# Reading a nanobody interface with a PqqD family chaperone

The target was the HPr-rel-A system PqqD family peptide chaperone from Hydrogenophaga.

Target sequence: MTLAPGDPFAWVCRRTQALYLRRWPDGGVVYDAADGSLSAISPVAAELIERLLDGRPADAESLARHLLQAPPEAEDVEGVRQHLAQFEHMGFIERVSA

Starting nanobody, numbered sequentially along the chain: EVQLVESGGGLVQPGGSLTLSCAASGFDFRRYDMAWYRQAPGKKRELVAGIYFIGFTNYADSVKGRFTISRDNAKNSVYLQMNSLRAEDTAVYYCAARNLWTFFSPPPDYWGQGTLVTVSS

A model of the two together, with the target as the first chain:
Amino acid sequence: MTLAPGDPFAWVCRRTQALYLRRWPDGGVVYDAADGSLSAISPVAAELIERLLDGRPADAESLARHLLQAPPEAEDVEGVRQHLAQFEHMGFIERVSA
Amino acid sequence: EVQLVESGGGLVQPGGSLTLSCAASGFDFRRYDMAWYRQAPGKKRELVAGIYFIGFTNYADSVKGRFTISRDNAKNSVYLQMNSLRAEDTAVYYCAARNLWTFFSPPPDYWGQGTLVTVSS
């Protein structure tokens, strides 16, 4: 199932100079220089934030396609959205109008 | 009941090859990241290779170019092809599974019993 037409949001990291990702095969750690915090994250979460750390906006469907290397199902896009919401809650990324 | 059952371990000479298999049951295999860990005597358990539900793979630096992880979702199985084996690869190898959509990095949800690989002349 594809994403509904007119999804109004993309996501962008505007904090690329303050967030540092270190990856291992089983996940990663994001260091936030603003508060010195370390967040241990899953491999999927690490892949997503790594892609967003280039500072280019992306929507949930395109990120799911990146992860899957294939057209995503609706459940996959929703899983990505949940990760993006968590990153937004942590202050790492923000929504922008697509 | 969740089960992960490893097989294929054994004694092999340096430079040799082995294929490990892990058969999974009791959960929706396609929604899990699968991995191989190993633990040598007196050492901490370490990740060897991971494969995500879509086939995206990662490897420990010590095994890159020598080991290949793969999965077959139709057979609920994950494999580790180990080539150019070295004495340092001697360990008990464990199959592990972790729910794909977990955000924070928890330990794997499920572990197998392990299969012993011994690399010795």
């Amino acid at each position: 199932m594809t994403l509904a037409p007119g999804d109004p949001f993309a996501w962008v990291c505007r904090r690329t100079q303050a967030l540092y990702l270190r990856r291992w095969p089983d996940g990663g750690v994001v260091y936030d220089a603003a508060d010195g915090s370390l967040s241990a994250i899953s491999p999927v979460a690490a892949e997503l934030i790594e892609r967003l750390l280039d500072g280019r906006p992306a929507d949930a469907e395109s990120l799911a396609r990146h992860l899957l290397q294939a057209p995503p199902e609706a459940e996959d896009v929703e899983g990505v959205r949940q990760h993006l919401a968590q990153f937004e809650h942590m202050g790492f990324i923000e929504r922008v109008s697509a | 009941e969740v089960q992960l059952v490893e097989s294929g371990g054994g004694l092999v000479q340096p430079g040799g090859s082995l294929t490990l298999s892990c058969a999974a049951s009791g959960f929706d295999f396609r929604r899990y990241d699968m991995a191989w860990y190993r633990q040598a005597p007196g050492k901490k358990r370490e990740l060897v290779a991971g494969i995500y539900f879509i086939g995206f793979t990662n490897y420990a630096d010590s095994v890159k170019g020598r080991f290949t992880i793969s999965r077959d979702n139709a057979k609920n199985s994950v494999y580790l092809q180990m080539n150019s084996l070295r004495a340092e690869d001697t360990a008990v190898y464990y199959c592990a599974a972790r729910n794909l959509w977990t955000f924070f990095s928890p330990p794997p949800d499920y572990w197998g019993q392990g299969t012993l690989v011994t690399v010795s002349s």

All structures and binding outcomes here were predicted in silico, not measured.

## Contacts across the three CDR loops

The first variant was p.Phe53Leu, in the binder's CDR2, where the phenylalanine had rested against target Leu68. Carrying this substitution, the binder was predicted to attach about as firmly as before. Leu53 made no steady contact with the target, and over in CDR3, binder Ser105 lost its packing and backbone hydrogen bond with target Ala40. The ring's contact with Leu68 apparently contributed little. The starting design remained the running best.

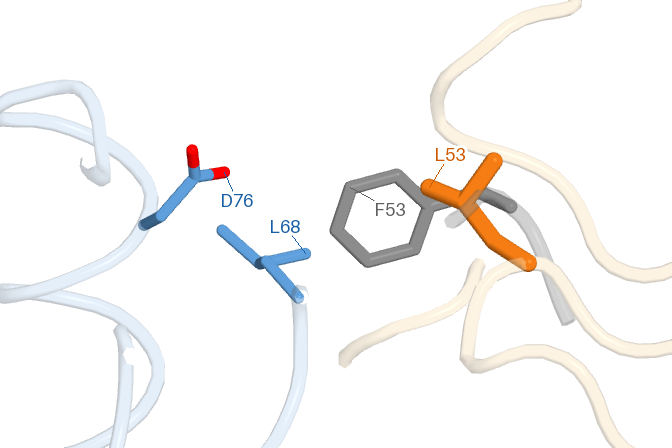
The p.Phe53Leu substitution, with the old side chain in gray, the new one in orange, and target Leu68 and Asp76 in blue. The close-ups each come from a single predicted structure, whose polar contacts are dashed; the text follows the consensus of the predictions, so the two can differ.

Next came p.Asp33Leu, p.Trp101His and p.Thr102His together. In CDR1, Asp33 had only grazed target Pro43. In CDR3, Trp101 had lain against target Val44, Asp76, Gly79, Val80 and His83, and the backbone of Thr102 had hydrogen-bonded to target Ser42. On evaluation, this variant was predicted to bind more weakly than the running best, and it was dropped. It could not be placed reliably on the target. Histidine would cover much less of that helical surface than tryptophan, a plausible cost, although the other substitutions may have contributed.

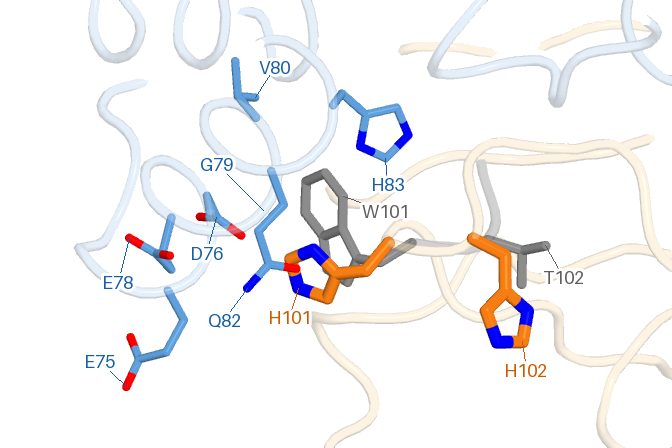
The p.Trp101His and p.Thr102His substitutions, with target residues including Asp76, Gly79, Val80 and His83.

Another variant combined p.Arg31Asn, p.Arg98Asp and p.Ser105Pro. Arg31 in CDR1 had formed a salt bridge with target Asp76. In CDR3, Arg98 had hydrogen-bonded to the backbone of target Asp26 and touched Pro43, while Ser105 had lain along target Ala40 and Ile41, bonding backbone to backbone with Ala40. These substitutions reduced the predicted affinity and were not kept. No dependable pose emerged, and each change had a possible cost: asparagine removed a positive charge, aspartate put a negative one near target Asp26, and proline took away a backbone NH while restricting the loop.

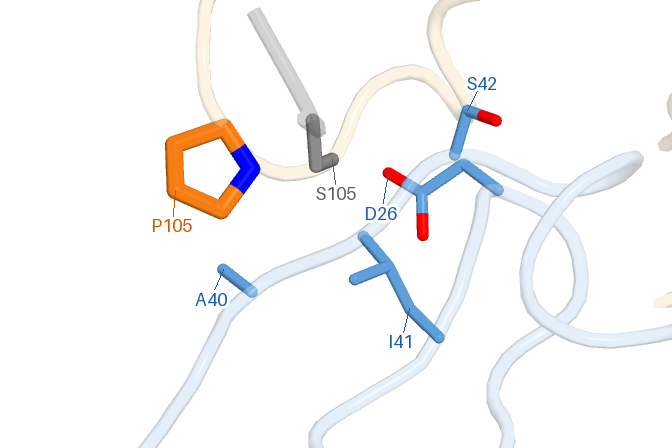
The p.Ser105Pro substitution, laid onto the earlier design's pose beside target Asp26, Ala40, Ile41 and Ser42.

## Aromatic side chains and the target's Ser42 region

The substitution p.Phe104Ile replaced a CDR3 ring that had leaned on Gln86 and Met90 in a target helix. The computed binding verdict was unfavorable, so Phe104 stayed. The variant's position on the target was uncertain. Isoleucine branches right next to the backbone, and it may have fitted this part of the loop poorly despite being hydrophobic.

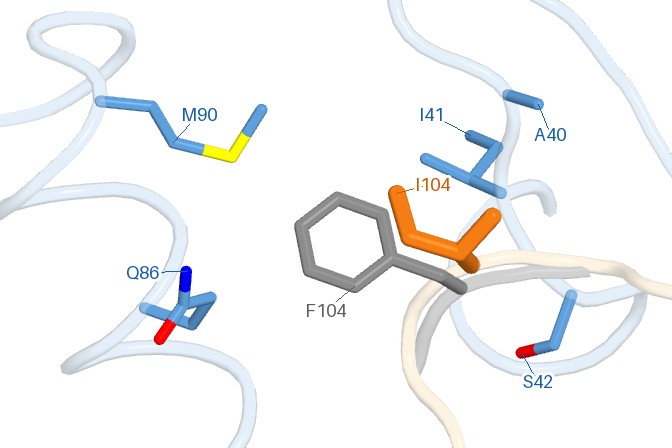
The p.Phe104Ile substitution, with target Ala40, Ile41, Ser42, Gln86 and Met90.

In CDR2, p.Tyr52Leu changed a residue that had hydrogen-bonded to the backbone of target Pro25 and packed against Pro43. With this substitution made, the running best was expected to remain the better binder, and it was retained. There was no trustworthy pose to inspect. Tyrosine offers a flat face suited to proline rings along with a hydroxyl for hydrogen bonding, and leucine's lack of both probably mattered.

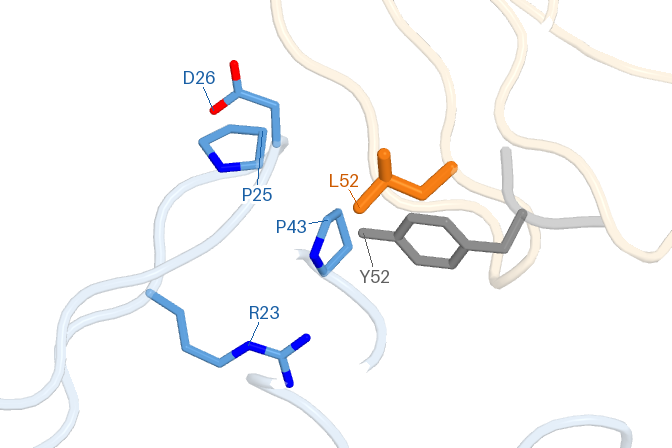
The p.Tyr52Leu substitution, with target Arg23, Pro25, Asp26 and Pro43.

With p.Phe103Tyr, a hydroxyl was added to a CDR3 ring that had nestled among target Ile41, Ala45, His83, Gln86, Phe87 and Met90, while its backbone hydrogen-bonded with Ser42. Carrying the tyrosine, the binder was predicted to attach less firmly, and the variant was set aside. Its contacts could not be assigned with confidence. The largely hydrophobic pocket likely had no room for the hydroxyl, or no partner to repay the cost of taking it out of water.

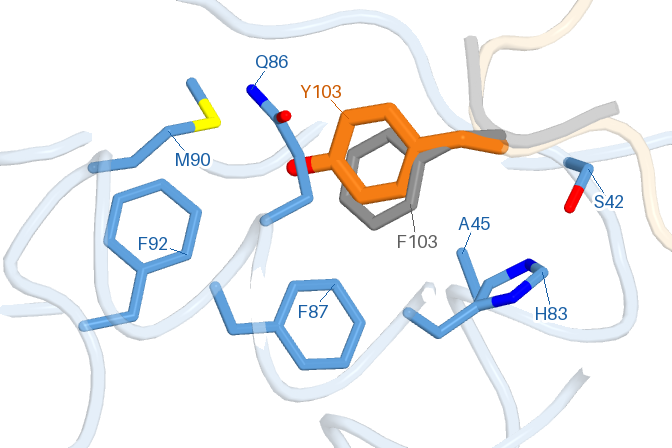
The p.Phe103Tyr substitution, with target residues including Ala45, His83, Phe87 and Met90.

Next door, p.Thr102Leu altered the binder residue whose backbone had bonded to target Ser42. When evaluated, this variant was modelled as binding about as strongly as the running best. Leu102 kept the hydrogen bond, although binder Phe104 lost its contact with target Gln86. Because position 102 met the target through its main chain, it probably had some freedom in its side chain. With no gain on offer, Thr102 stayed.

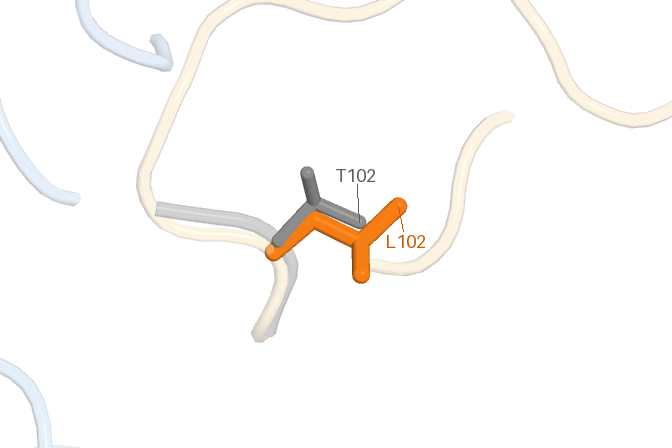
The p.Thr102Leu substitution, with no target residue near enough to be drawn.

The combination of p.Arg31Thr, p.Tyr52His and p.Arg98Asn involved all three loops. Binder Arg31 had paired with target Asp76, while binder Tyr52 and Arg98 had both touched target Pro43 and bonded to the backbones of Pro25 and Asp26, respectively. The substitutions lowered the computed affinity and were discarded. No convincing complex was obtained. The shorter side chains may have failed to reach their polar partners, but their separate effects could not be untangled.

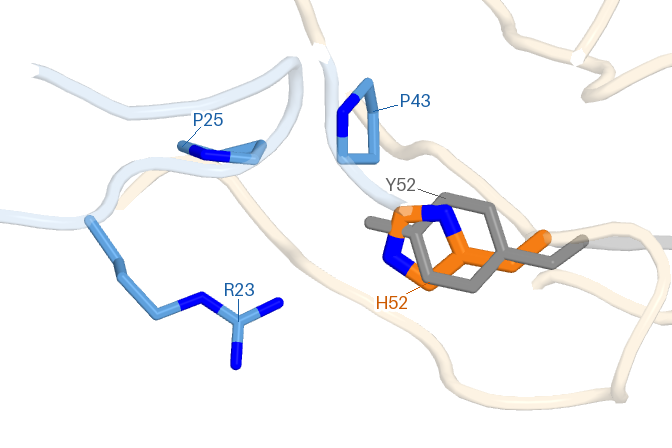
The p.Tyr52His substitution, with target Arg23, Pro25 and Pro43.

## The target's Ala40 strand and the surrounding surface

One variant paired p.Ile54Val with p.Ser105Tyr. Ile54 in CDR2 had sat against target Leu67 and Leu68, and Ser105 in CDR3 had followed the target strand at Ala40 and Ile41. For this pair, the predicted binding verdict was favorable, and the variant became the running best.

Val54 touched the same leucines. Tyr105 preserved the strand contacts, including the backbone hydrogen bond, and also reached target Trp24 and Asp26, hydrogen-bonding to the latter. That extra reach made the tyrosine a plausible source of the gain, though neither substitution was tested alone.

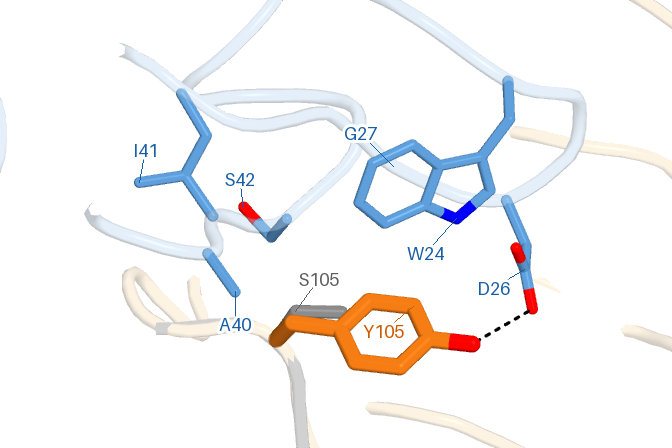
The p.Ser105Tyr substitution, with target residues including Trp24, Asp26, Ala40 and Ile41.

On that background came p.Asp28Tyr, p.Arg31Gly and p.Phe104Met. Binder Asp28 had been close to the like charge of target Glu75, and binder Arg31 had formed salt bridges with target Glu73, Glu75 and Asp76. Phe104 in CDR3 had touched target Gln86. With these changes in place, the running best was predicted to be the better binder by far, and it was kept. The variant had no reliable pose. Any relief from removing the aspartate may have been outweighed by losing the arginine from an acidic patch, with glycine's flexibility and the methionine as other possible costs.

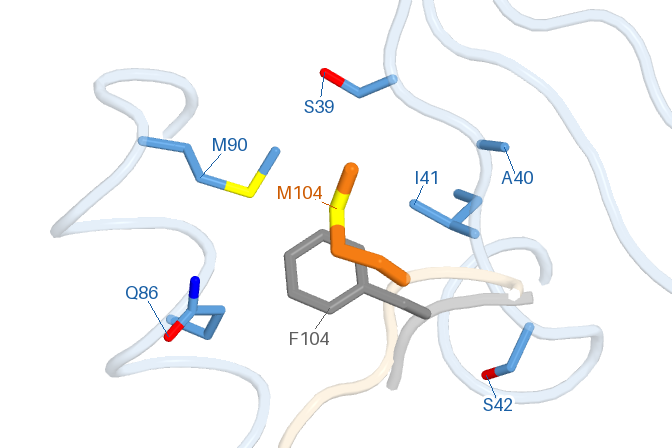
The p.Phe104Met substitution, with target residues including Ser42, Gln86 and Met90.

The next variant joined p.Asp33Tyr to p.Phe104Ala. Binder Asp33 had just brushed target Pro43, and binder Phe104 had rested on target Gln86. Carrying both, the binder was expected to attach with roughly equal firmness, so the running best did not change.

Tyr33 lightly touched target Pro25 and Asp26, and Ala104 skimmed target Ala40, Ile41 and Ser42. Binder Arg31 lost its salt bridges to target Glu73 and Asp76, and binder Tyr52 its hydrogen bond to target Pro25. These contacts did not explain the even result. Either the ring at 104 was dispensable, with alanine easier to accommodate than isoleucine, or Tyr33 compensated for its loss.

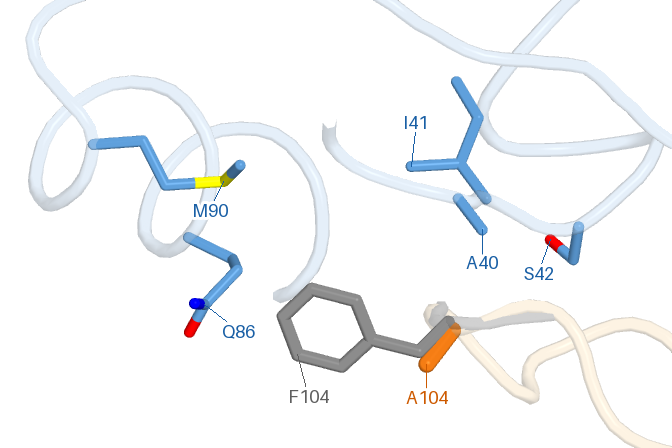
The p.Phe104Ala substitution, with target Ala40, Ile41, Ser42, Gln86 and Met90.

## CDR2 and the surface around the target's Val44

Then p.Phe53Lys was combined with p.Thr102Tyr. In the running best, Phe53 had packed against target Val44, Glu47 and Leu67, and Thr102 had kept its backbone bond to target Ser42. Once evaluated, this variant was predicted to bind far more weakly, and it went no further. Its binding arrangement was unresolved. Leucine had been tolerated at each position, so the trouble may have been a charge beside hydrophobic target residues, a bulky ring at 102, or both.

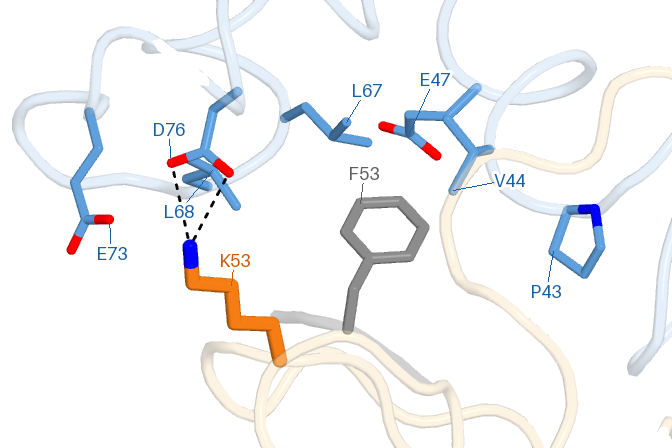
The p.Phe53Lys substitution, with target residues including Val44, Glu47, Leu67 and Leu68.

A set of conservative changes followed: p.Val54Ile, p.Phe56Tyr and p.Leu100Ile. In CDR2, Val54 had contacted target Leu67 and Leu68, and Phe56 had scarcely reached target Arg23. In CDR3, Leu100 had packed against target Val44. Together, the substitutions enhanced the predicted affinity, and all were carried forward.

The restored Ile54 touched the same leucines, while Tyr56 packed against target Gln69 and hydrogen-bonded to it. Ile100 made only glancing contact with target Ser42, Val44 and His83. The new hydroxyl may have helped by engaging a polar neighbor, but the gain could be assigned only to the set.

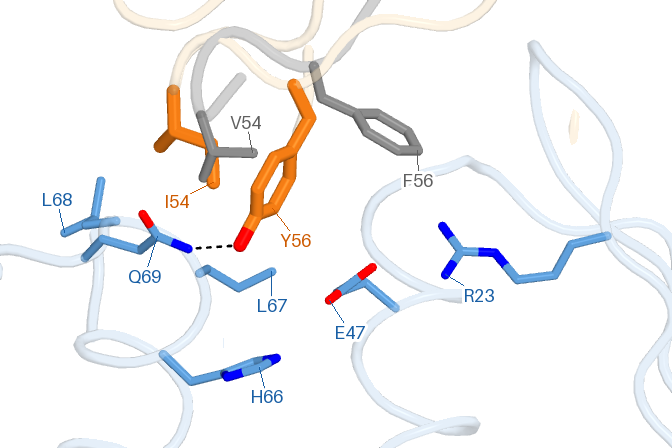
The p.Val54Ile and p.Phe56Tyr substitutions, with target residues including Arg23, Leu67, Leu68 and Gln69.

The single substitution p.Ile100Asp changed the binder residue that had been grazing target Ser42, Val44 and His83. Here the modelled binding verdict was strongly unfavorable, and Ile100 was retained. The variant could not be positioned with confidence. A carboxylate beside target Val44 would probably have had to shed water with little in return, suggesting that even a light contact could be sensitive to charge.

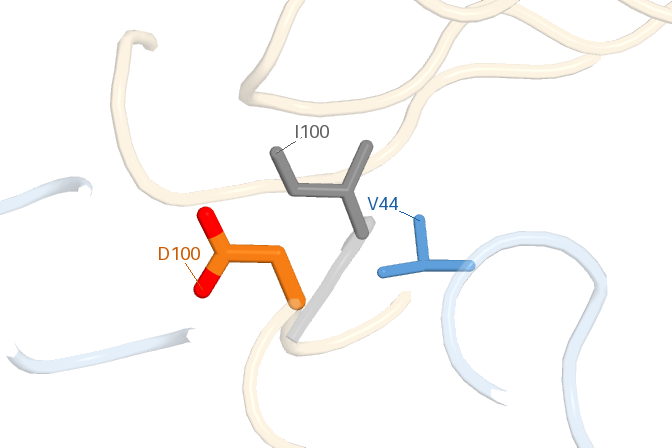
The p.Ile100Asp substitution, beside target Val44.

Another variant brought together p.Asp33Phe, p.Tyr52Trp and p.Tyr105Val. Binder Asp33 had brushed target Pro43, and binder Tyr52 had packed against that proline while bonding to the backbone of target Pro25. Tyr105 in CDR3 had lain against target Asp26, Ala40 and Ile41, with hydrogen bonds to Asp26 and the Ala40 backbone. Against this variant, the running best was expected to be much the better binder, and it stood. No credible pose was found. Valine was probably too short to reach Asp26, and the larger side chains at 33 and 52 may have crowded Pro43.

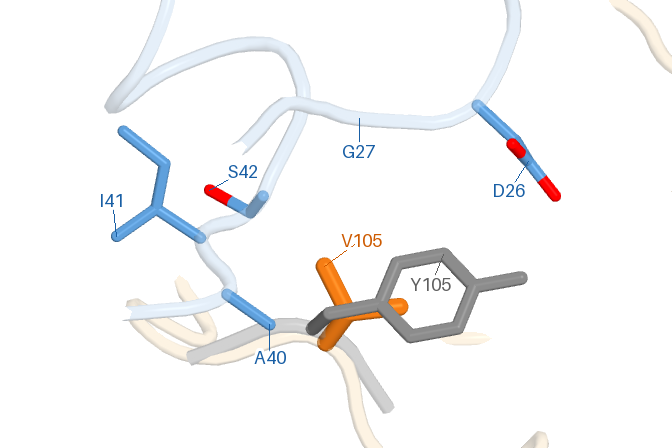
The p.Tyr105Val substitution, with target Asp26, Gly27, Ala40, Ile41 and Ser42.

## The acidic patch and the rim

In CDR1, p.Arg31Ser replaced an arginine that had formed salt bridges with target Glu73 and Asp76. Carrying the serine, the binder was predicted to attach less firmly, so Arg31 stayed. Ser31 had no lasting contact with the target, and neighboring binder Arg30 also lost its salt bridge to Glu73. Since position 31 changed alone this time, the result supported the idea that the acidic patch favored a long, positively charged partner.

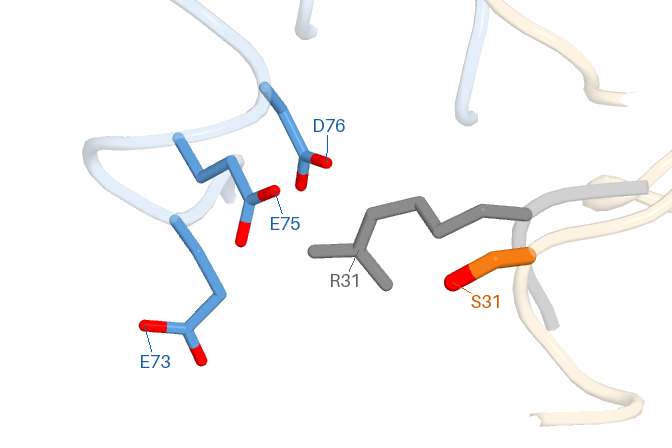
The p.Arg31Ser substitution, with target Glu73, Glu75 and Asp76.

Back in CDR2, p.Phe53Ile replaced a ring that had been resting on target Leu68. On evaluation, this variant was predicted to bind more strongly than the running best, and it took over that place.

Ile53 itself hardly touched Leu68. Elsewhere, binder Tyr52 gained packing against target Asp26, and binder Ile54 against target Pro43. Binder Arg31 lost its salt bridge to target Glu73, and binder Asn58 its hydrogen bond to the backbone of target Pro25. Isoleucine's shape may have let the neighboring residues settle more favorably. Leucine had brought no such benefit, although it was tried on a different background.

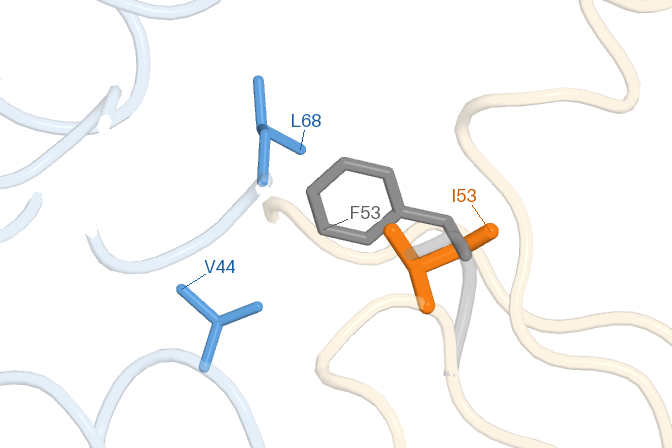
The p.Phe53Ile substitution, with target Val44 and Leu68.

In CDR3, p.Pro106Ser changed a residue that had made no steady contact with the target. The substitution enhanced the computed affinity and was kept. Ser106 made no steady contact either, so the contacts offered no explanation. Releasing proline's backbone constraint may have helped the adjacent Tyr105 sit along the target strand.

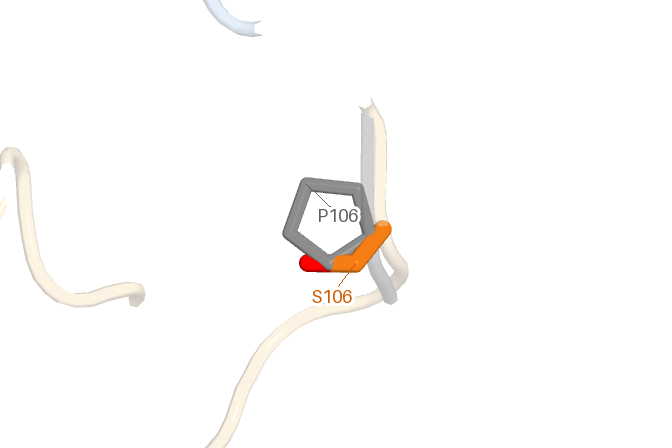
The p.Pro106Ser substitution, with no target residue close enough to be shown.

## The whole interface

The best design overall carried p.Phe53Ile, p.Phe56Tyr, p.Leu100Ile, p.Ser105Tyr and p.Pro106Ser, with position 54 back at its starting isoleucine. It was predicted to bind far better than the starting design, and its interface was modelled with confidence.

Final sequence: EVQLVESGGGLVQPGGSLTLSCAASGFDFRRYDMAWYRQAPGKKRELVAGIYIIGYTNYADSVKGRFTISRDNAKNSVYLQMNSLRAEDTAVYYCAARNIWTFFYSPPDYWGQGTLVTVSS

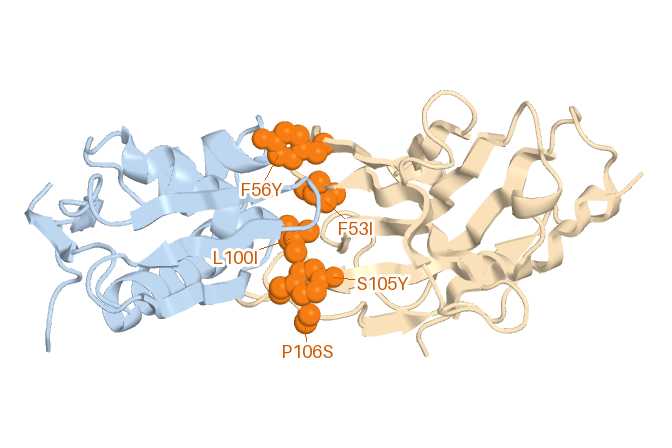
The whole final complex, with the target in pale blue, the binder in pale orange and the side chains that differ from the start as orange spheres.

The predictions favored a binder built around a hydrophobic CDR3. Trp101 covered the target helices around Val44, Val80 and His83, Phe103 filled the pocket beside target Phe87 and Met90, and an aliphatic residue at 100 met target Val44. The backbone at binder positions 102 and 103 held target Ser42, while a tyrosine at 105 linked the target's Ala40 strand to Asp26.

Around that core, the predictions favored positive charge facing the target's acidic residues. In the final model, binder Arg30 paired with target Glu73, Arg31 with target Glu73 and Asp76, and Arg98 with target Asp26. CDR2 did best with Tyr52 against the target's prolines and isoleucines at 53 and 54, alongside Tyr56, which ended up against target Arg23. Just outside the contact surface, serine was preferred to proline at binder position 106.

The clearest changes for a binder to avoid, each predicted to weaken binding on its own, were serine at 31, leucine at 52, aspartate at 100, tyrosine at 103 and isoleucine at 104. Lysine at 53, histidine at 101, aspartate or asparagine at 98, and proline or valine at 105 also appeared in disfavored variants, but only alongside other substitutions, so the case against them was less certain.